At the site in question, an arginine projected from a helix, close to a short strand with an exposed backbone edge. It belonged to our target, the MTTase N-terminal domain of tRNA-2-methylthio-N(6)-dimethylallyladenosine synthase from Chlorobium chlorochromatii. Every structure and binding effect you will meet was computed, and none was checked by experiment.

The target sequence: DAFYIHTFGCQMNQADSGIMTAILQNEGYVAASNEADAGIVLLNTCAVREHATERVGHLLQHLHGRKKRSKGRLLVGVTGCIPQYEREVLFKNYPVVDFLAGPDTYRSLPLLIKQVQQ

The starting binder, a nanobody: EVQLVESGGGLVQPGGSLRLSCAASGFTFRNYVMAWFRQAPGKEREGVSGILAGSPVTYYADSVKGRFTISSDNAKNTVYLQMNSLRPEDTAVYYCARTDGRIYLDLAPDGYDYWGKGTLVTVSS

A model of the two together, with the target as the first chain:
Amino acid sequence: DAFYIHTFGCQMNQADSGIMTAILQNEGYVAASNEADAGIVLLNTCAVREHATERVGHLLQHLHGRKKRSKGRLLVGVTGCIPQYEREVLFKNYPVVDFLAGPDTYRSLPLLIKQVQQ
Amino acid sequence: EVQLVESGGGLVQPGGSLRLSCAASGFTFRNYVMAWFRQAPGKEREGVSGILAGSPVTYYADSVKGRFTISSDNAKNTVYLQMNSLRPEDTAVYYCARTDGRIYLDLAPDGYDYWGKGTLVTVSS
Repeated sequence: DAFYIHTFGCQMNQADSGIMTAILQNEGYVAASNEADAGIVLLNTCAVREHATERVGHLLQHLHGRKKRSKGRLLVGVTGCIPQYEREVLFKNYPVVDFLAGPDTYRSLPLLIKQVQQ
Repeated sequence: EVQLVESGGGLVQPGGSLRLSCAASGFTFRNYVMAWFRQAPGKEREGVSGILAGSPVTYYADSVKGRFTISSDNAKNTVYLQMNSLRPEDTAVYYCARTDGRIYLDLAPDGYDYWGKGTLVTVSS
């Protein structure tokens, strides 16, 4: 399956996106050159509110439409160090999100993706 | 009511092994993220390992990788932590925790809603 990572925020998030890419590619996943070609989309962010929230929220609504058009084939995860309150708001407002993963759990992403796809 | 009861703690020499158990009741075990945390005196509670119950999806803190193994048994509603090659710095009260039923893979404690009372592990000569 092809994946795409949207990266928001600082240099640490950019480095983490590189790590996640390497982990997924090592397990046979293919990085898509654009999001529209990916069946697995990850949003790597540490903030959901303020200006980053508007971009993240807009993207999640776009992905919601994609998931409905694909009859649920699209898998969406949010990664990063998101505070607990923002995680609750995220799941409540954006049913498109299938899972969250914190920075120290990225090595588990391939198995998590496989488990959620079942 | 959700209950998490830890057992299996004790005194062990460095290099030894212990197996912790967390018996869960009051909910359907499958599809919850369950985790072990620990807290040494004077330190903040830290994540040790977690599992999406009933699946092979597990994760570990760097300090315990290769030494600790988390597993679950859905028939017994129980999560286990096998701790090998124990070191004095593993001395802590170990807590079992459960998320609110969403898939959160995280070592931070603030994503976990239910906690056991803990079991003490002492690694000392």

Residues are numbered sequentially along each chain, without an antibody scheme. That arginine was target R87. The binder's CDR3 paired with the strand at target L100, while CDR2 lay against the helix bearing target L111, L112 and Q115. Each candidate was compared with the parent sequence, the best design up to that point.

## Candidate 1

With S55D/L105R, predicted affinity was much lower. Binder S55, in CDR2, had rested against target Q115. In CDR3, L105 had packed against target T105 and L112 while its backbone hydrogen-bonded to target L100 and G102. The mutant could not be placed reliably. A charge in that leucine's partly nonpolar seat was a plausible cause, though the mutations were not separated.

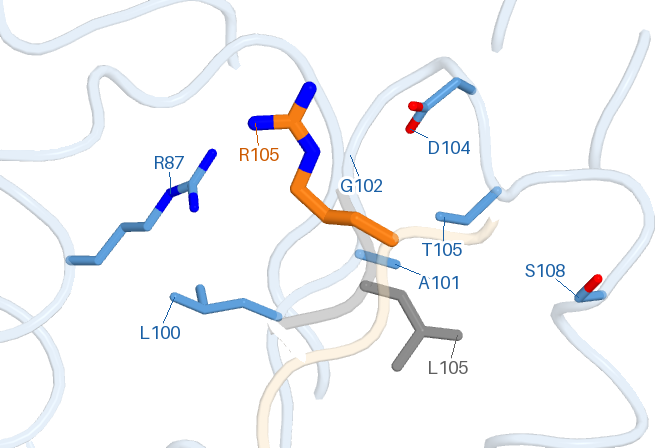
L105R near target L100, G102 and T105, with the old side chain gray, the new one orange and target residues blue. The close-ups each come from a single predicted structure, whose polar contacts are dashed; the discussion ignores those that don't recur across predictions.

## Candidate 2

Y104R/D106Q, both in CDR3, sharply reduced predicted binding. The tyrosine had lain against target R87 and L100, and the aspartate had formed a salt bridge with R87. No dependable complex emerged, perhaps because the pair put a positive charge beside that arginine while removing a negative one.

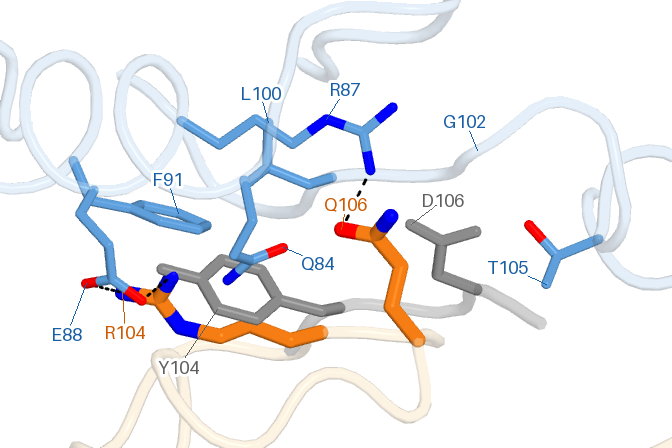
Y104R/D106Q with target R87, F91 and L100.

## Candidate 3

For I103M/G111W in CDR3, predicted affinity was lower. Methionine kept the isoleucine's contacts with target F99 and L100 and also reached L112. Where glycine had grazed target R87, tryptophan touched I82, R87 and L100, and its backbone hydrogen-bonded to R87. These added contacts did not explain the loss.

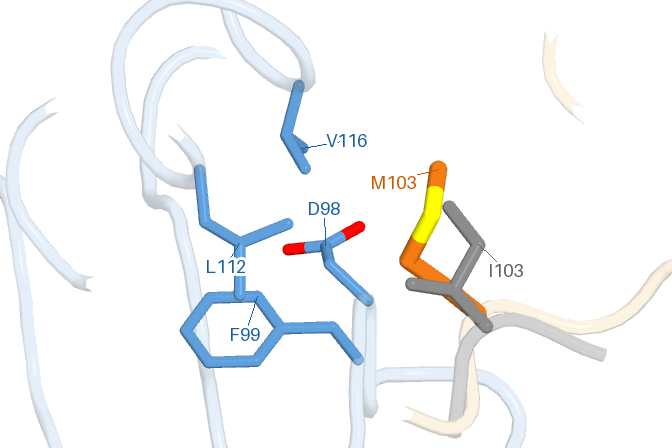
I103M beside target F99, L112 and V116.

## Candidate 4

Predicted binding fell steeply with Y59N/D110M. Binder Y59, beside CDR2, had packed against target T105, while D110 in CDR3 had a salt bridge to target R87 and a backbone hydrogen bond to Q84. The mutant's position was uncertain. Losing either the ring or the charge could have mattered.

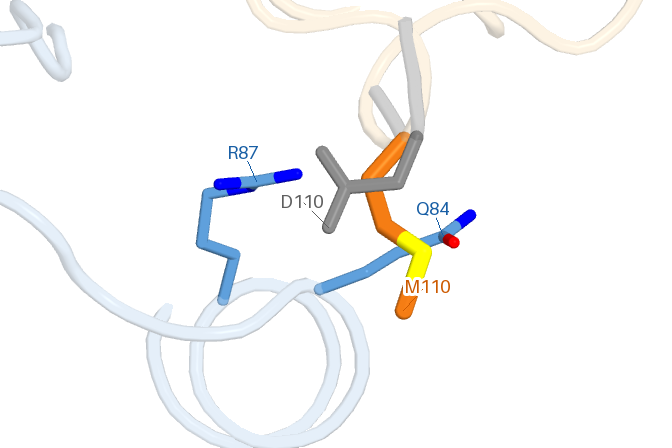
D110M near target Q84 and R87, with the variant laid onto the earlier design's pose.

## Candidate 5

S55K/L105K/L107I gave a much lower predicted affinity. The original side chains had met target Q115, T105 with L112, and D104, respectively, and the mutant found no convincing pose. As in candidate 1, binder positions 55 and 105 both became charged, suggesting that at least one tolerated charge poorly.

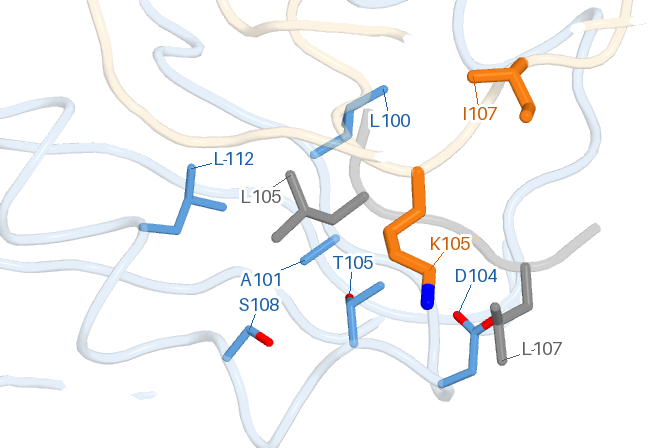
L105K/L107I with target L100, D104, T105 and L112.

## Candidate 6

With Y104V/G111A, predicted affinity was higher, and this became the parent sequence. Valine retained the tyrosine's contacts with target R87 and L100 and added F91. Alanine, like glycine, only brushed R87. A compact, branched side chain may have fitted that largely nonpolar patch better, although the credit belonged to the pair.

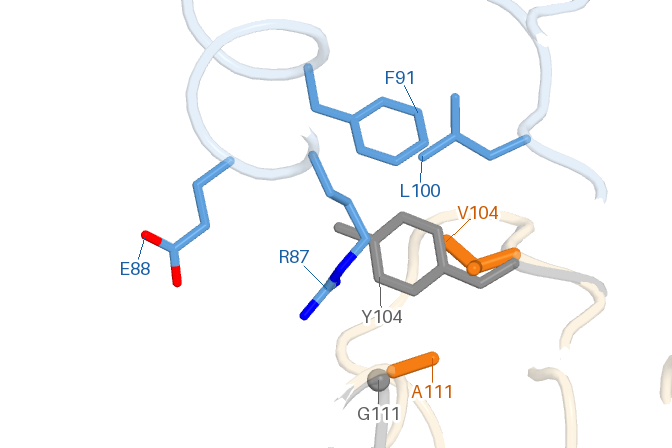
Y104V/G111A with target R87, E88, F91 and L100.

## Candidate 7

L105F/L107F reduced predicted binding substantially. Binder F105 kept the leucine's backbone bonds and packing and added target A101, while F107 still met target D104. Binder R102 even gained a hydrogen bond to the backbone of target V97. The rings may have been too bulky, but the contacts revealed no defect.

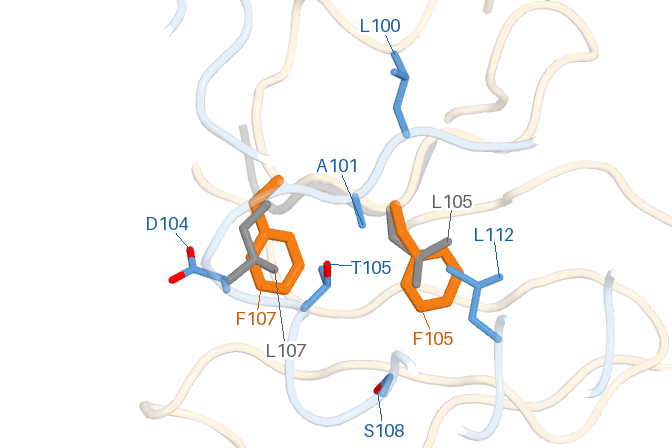
L105F/L107F among target A101, D104, T105 and L112.

## Candidate 8

T99I left predicted binding essentially unchanged, and the parent sequence stayed. Neither threonine nor isoleucine at this CDR3 position touched the target consistently.

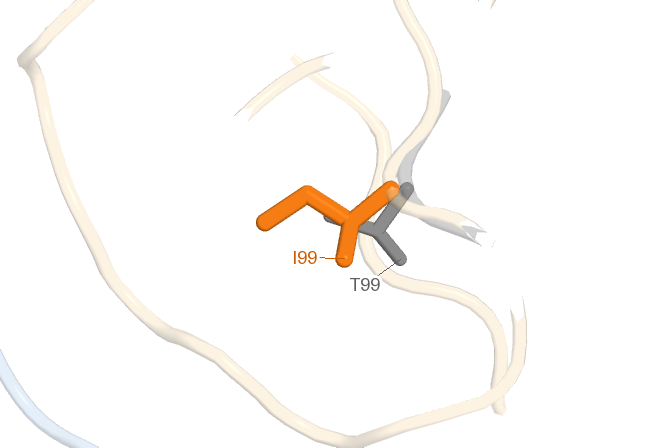
T99I, with no target residue close enough to be drawn.

## Candidate 9

D106S improved predicted binding and was carried forward. In the parent sequence, this aspartate had already lost its salt bridge to target R87 and only skimmed target G102 and T105. Serine lightly touched T105, and the neighboring binder L105 gained packing against target A101. Shedding an unpaired charge may have let the loop settle closer.

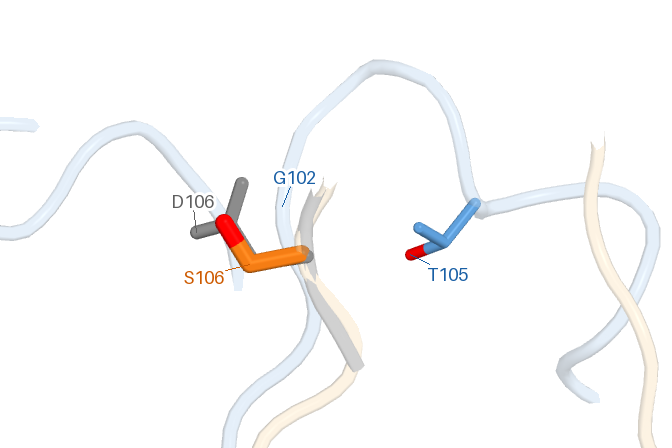
D106S beside target G102 and T105.

## Candidate 10

T99I, now on the parent sequence containing S106, made predicted affinity much lower. The position still had no stable target contact, but binder V104 lost its packing against target R87. The effect was probably indirect, perhaps through loop shape. Notice that the same mutation had been neutral one parent earlier.

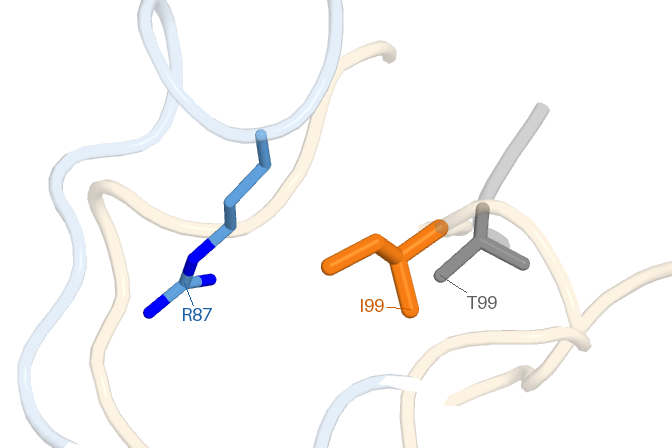
T99I and target R87.

## Candidate 11

Predicted binding was greatly reduced by T58S/Y59W/R102P. Binder position 58 kept its backbone bond to target S108, position 59 stayed against T105, and position 102 against F91. Binder D110 regained its bonds to target Q84 and R87, but V104 again lost contact with R87. Proline may have distorted CDR3, though no mutation was isolated.

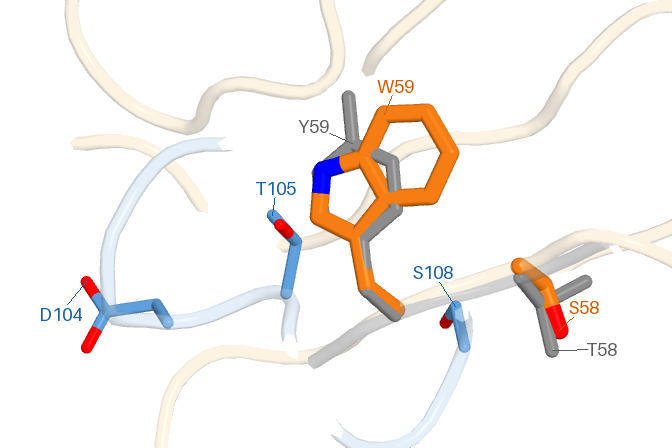
T58S/Y59W with target D104, T105 and S108.

## Candidate 12

F29S/N31I/T99I gave higher predicted affinity and became the parent sequence. The two CDR1 positions had no lasting target contact before or after, and binder I99 just reached target R87. Elsewhere, binder R102 gained a salt bridge to target E88, and the backbone of binder A111 bonded to R87. Since T99I alone had hurt this same parent, the CDR1 mutations apparently changed its effect, possibly by repositioning CDR3.

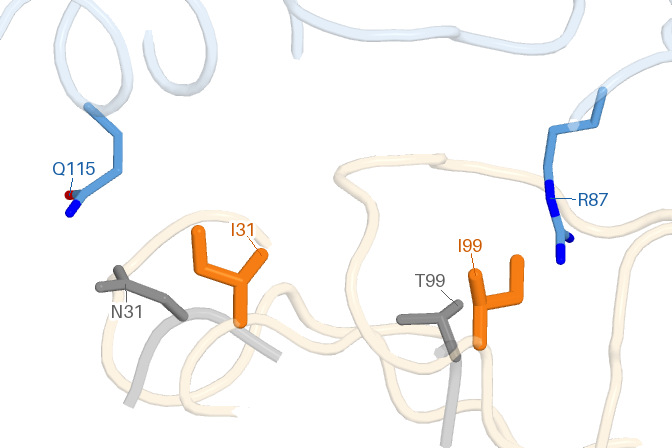
N31I/T99I with target R87 and Q115.

## Candidate 13

With L105P/S106K, predicted affinity was far lower. The leucine had paired with the backbone of target L100 and G102 and packed against A101, T105 and L112, while the serine had grazed T105. No trustworthy pose remained. Proline lacks a backbone NH, so it probably broke that pairing, and lysine may have crowded the loop.

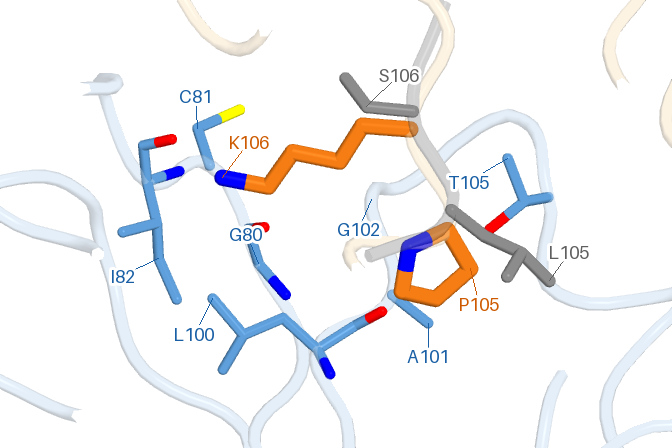
L105P/S106K near target L100, G102 and T105, with the variant laid onto the earlier design's pose.

## Candidate 14

P56G/L107V/A111S reduced predicted binding. In CDR2, glycine kept the proline's faint contact with target L111 but lost that with Q115. Valine still met target D104, and serine preserved the backbone bond to R87. With so little changed, a floppier CDR2 or thinner packing was only a guess.

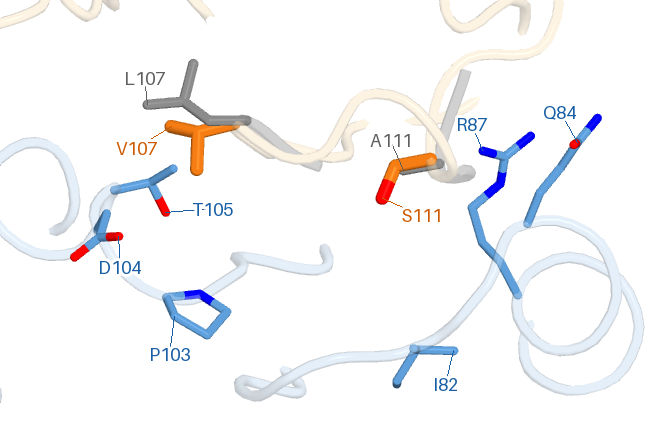
L107V/A111S with target Q84, R87 and D104.

## Candidate 15

For V57M/S106T, predicted affinity dropped a long way. In CDR2, valine had packed against target L111, L112 and Q115; methionine kept the leucines but exchanged Q115 for S108. Threonine, like serine, hardly touched target T105. The longer, flexible methionine may have suited the helix less well, though threonine could have contributed.

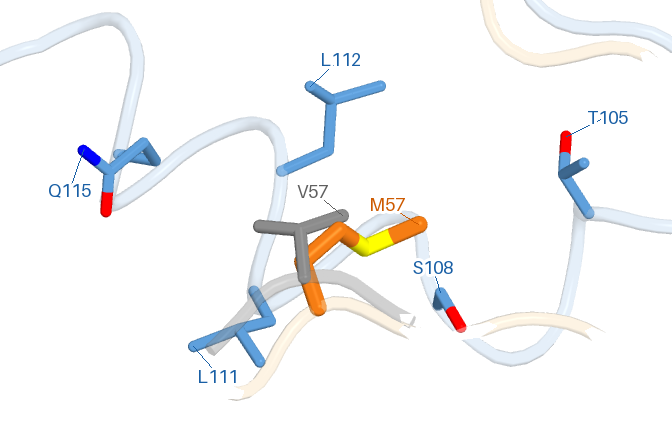
V57M against target S108, L111, L112 and Q115.

## Candidate 16

Y59L alone greatly reduced predicted binding. Leucine still packed against target T105, so contact alone was evidently insufficient. Tyrosine's flat ring or its hydroxyl may have mattered, consistent with the losses in candidates carrying asparagine or tryptophan here.

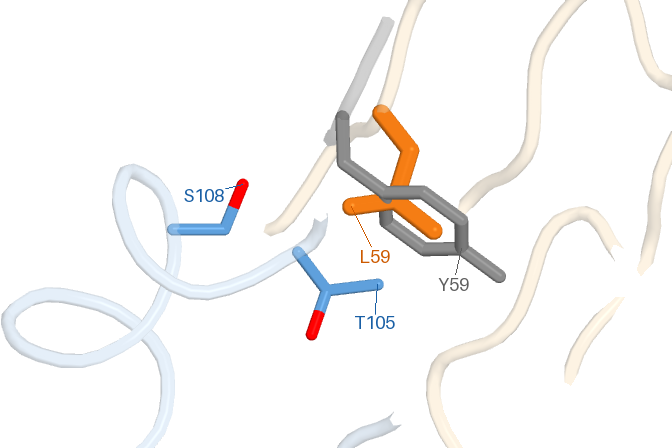
Y59L beside target T105 and S108.

## What the predictions favored

The best design was candidate 12, carrying F29S/N31I/T99I/Y104V/D106S/G111A. Its predicted binding was much improved over the start, and its interface was modeled with confidence.

The final sequence: EVQLVESGGGLVQPGGSLRLSCAASGFTSRIYVMAWFRQAPGKEREGVSGILAGSPVTYYADSVKGRFTISSDNAKNTVYLQMNSLRPEDTAVYYCARIDGRIVLSLAPDAYDYWGKGTLVTVSS

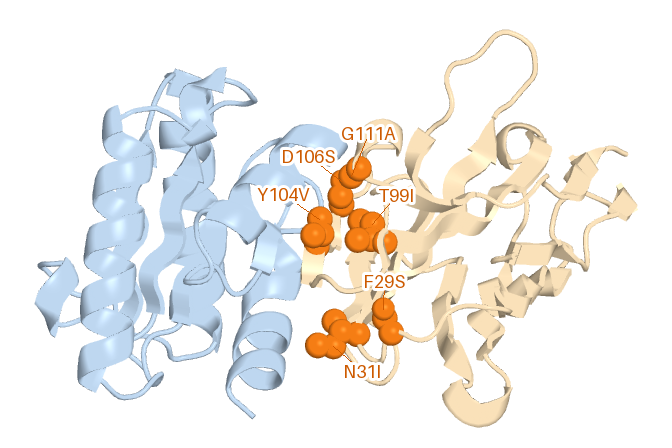
The final complex, with the target pale blue, the binder pale orange and side chains that differ from the start as orange spheres.

The predictions favored a CDR3 whose backbone paired with target L100 and G102, using medium-sized aliphatic side chains: binder I103 against target F99, V104 against R87, F91 and L100, and L105 against A101, T105 and L112. They preferred a small, neutral serine at binder 106 and retained L107 against target D104.

Charges sat where they had partners. Binder R102 paired with target E88, and binder D113 with target R87, while also hydrogen-bonding to Q84. The backbone of binder A111 held R87 too. Along the target's helix, the models favored binder V57 against L111, L112 and Q115 and the T58 backbone bonded to S108, with binder Y59 over target T105 nearby.

They argued most directly against replacing binder Y59 with leucine or introducing T99I without its CDR1 partners. From combined mutations, and so less certainly, they discouraged charge at binder 55, 104 or 105, a ring or proline at 105, and larger side chains at 57 or 111.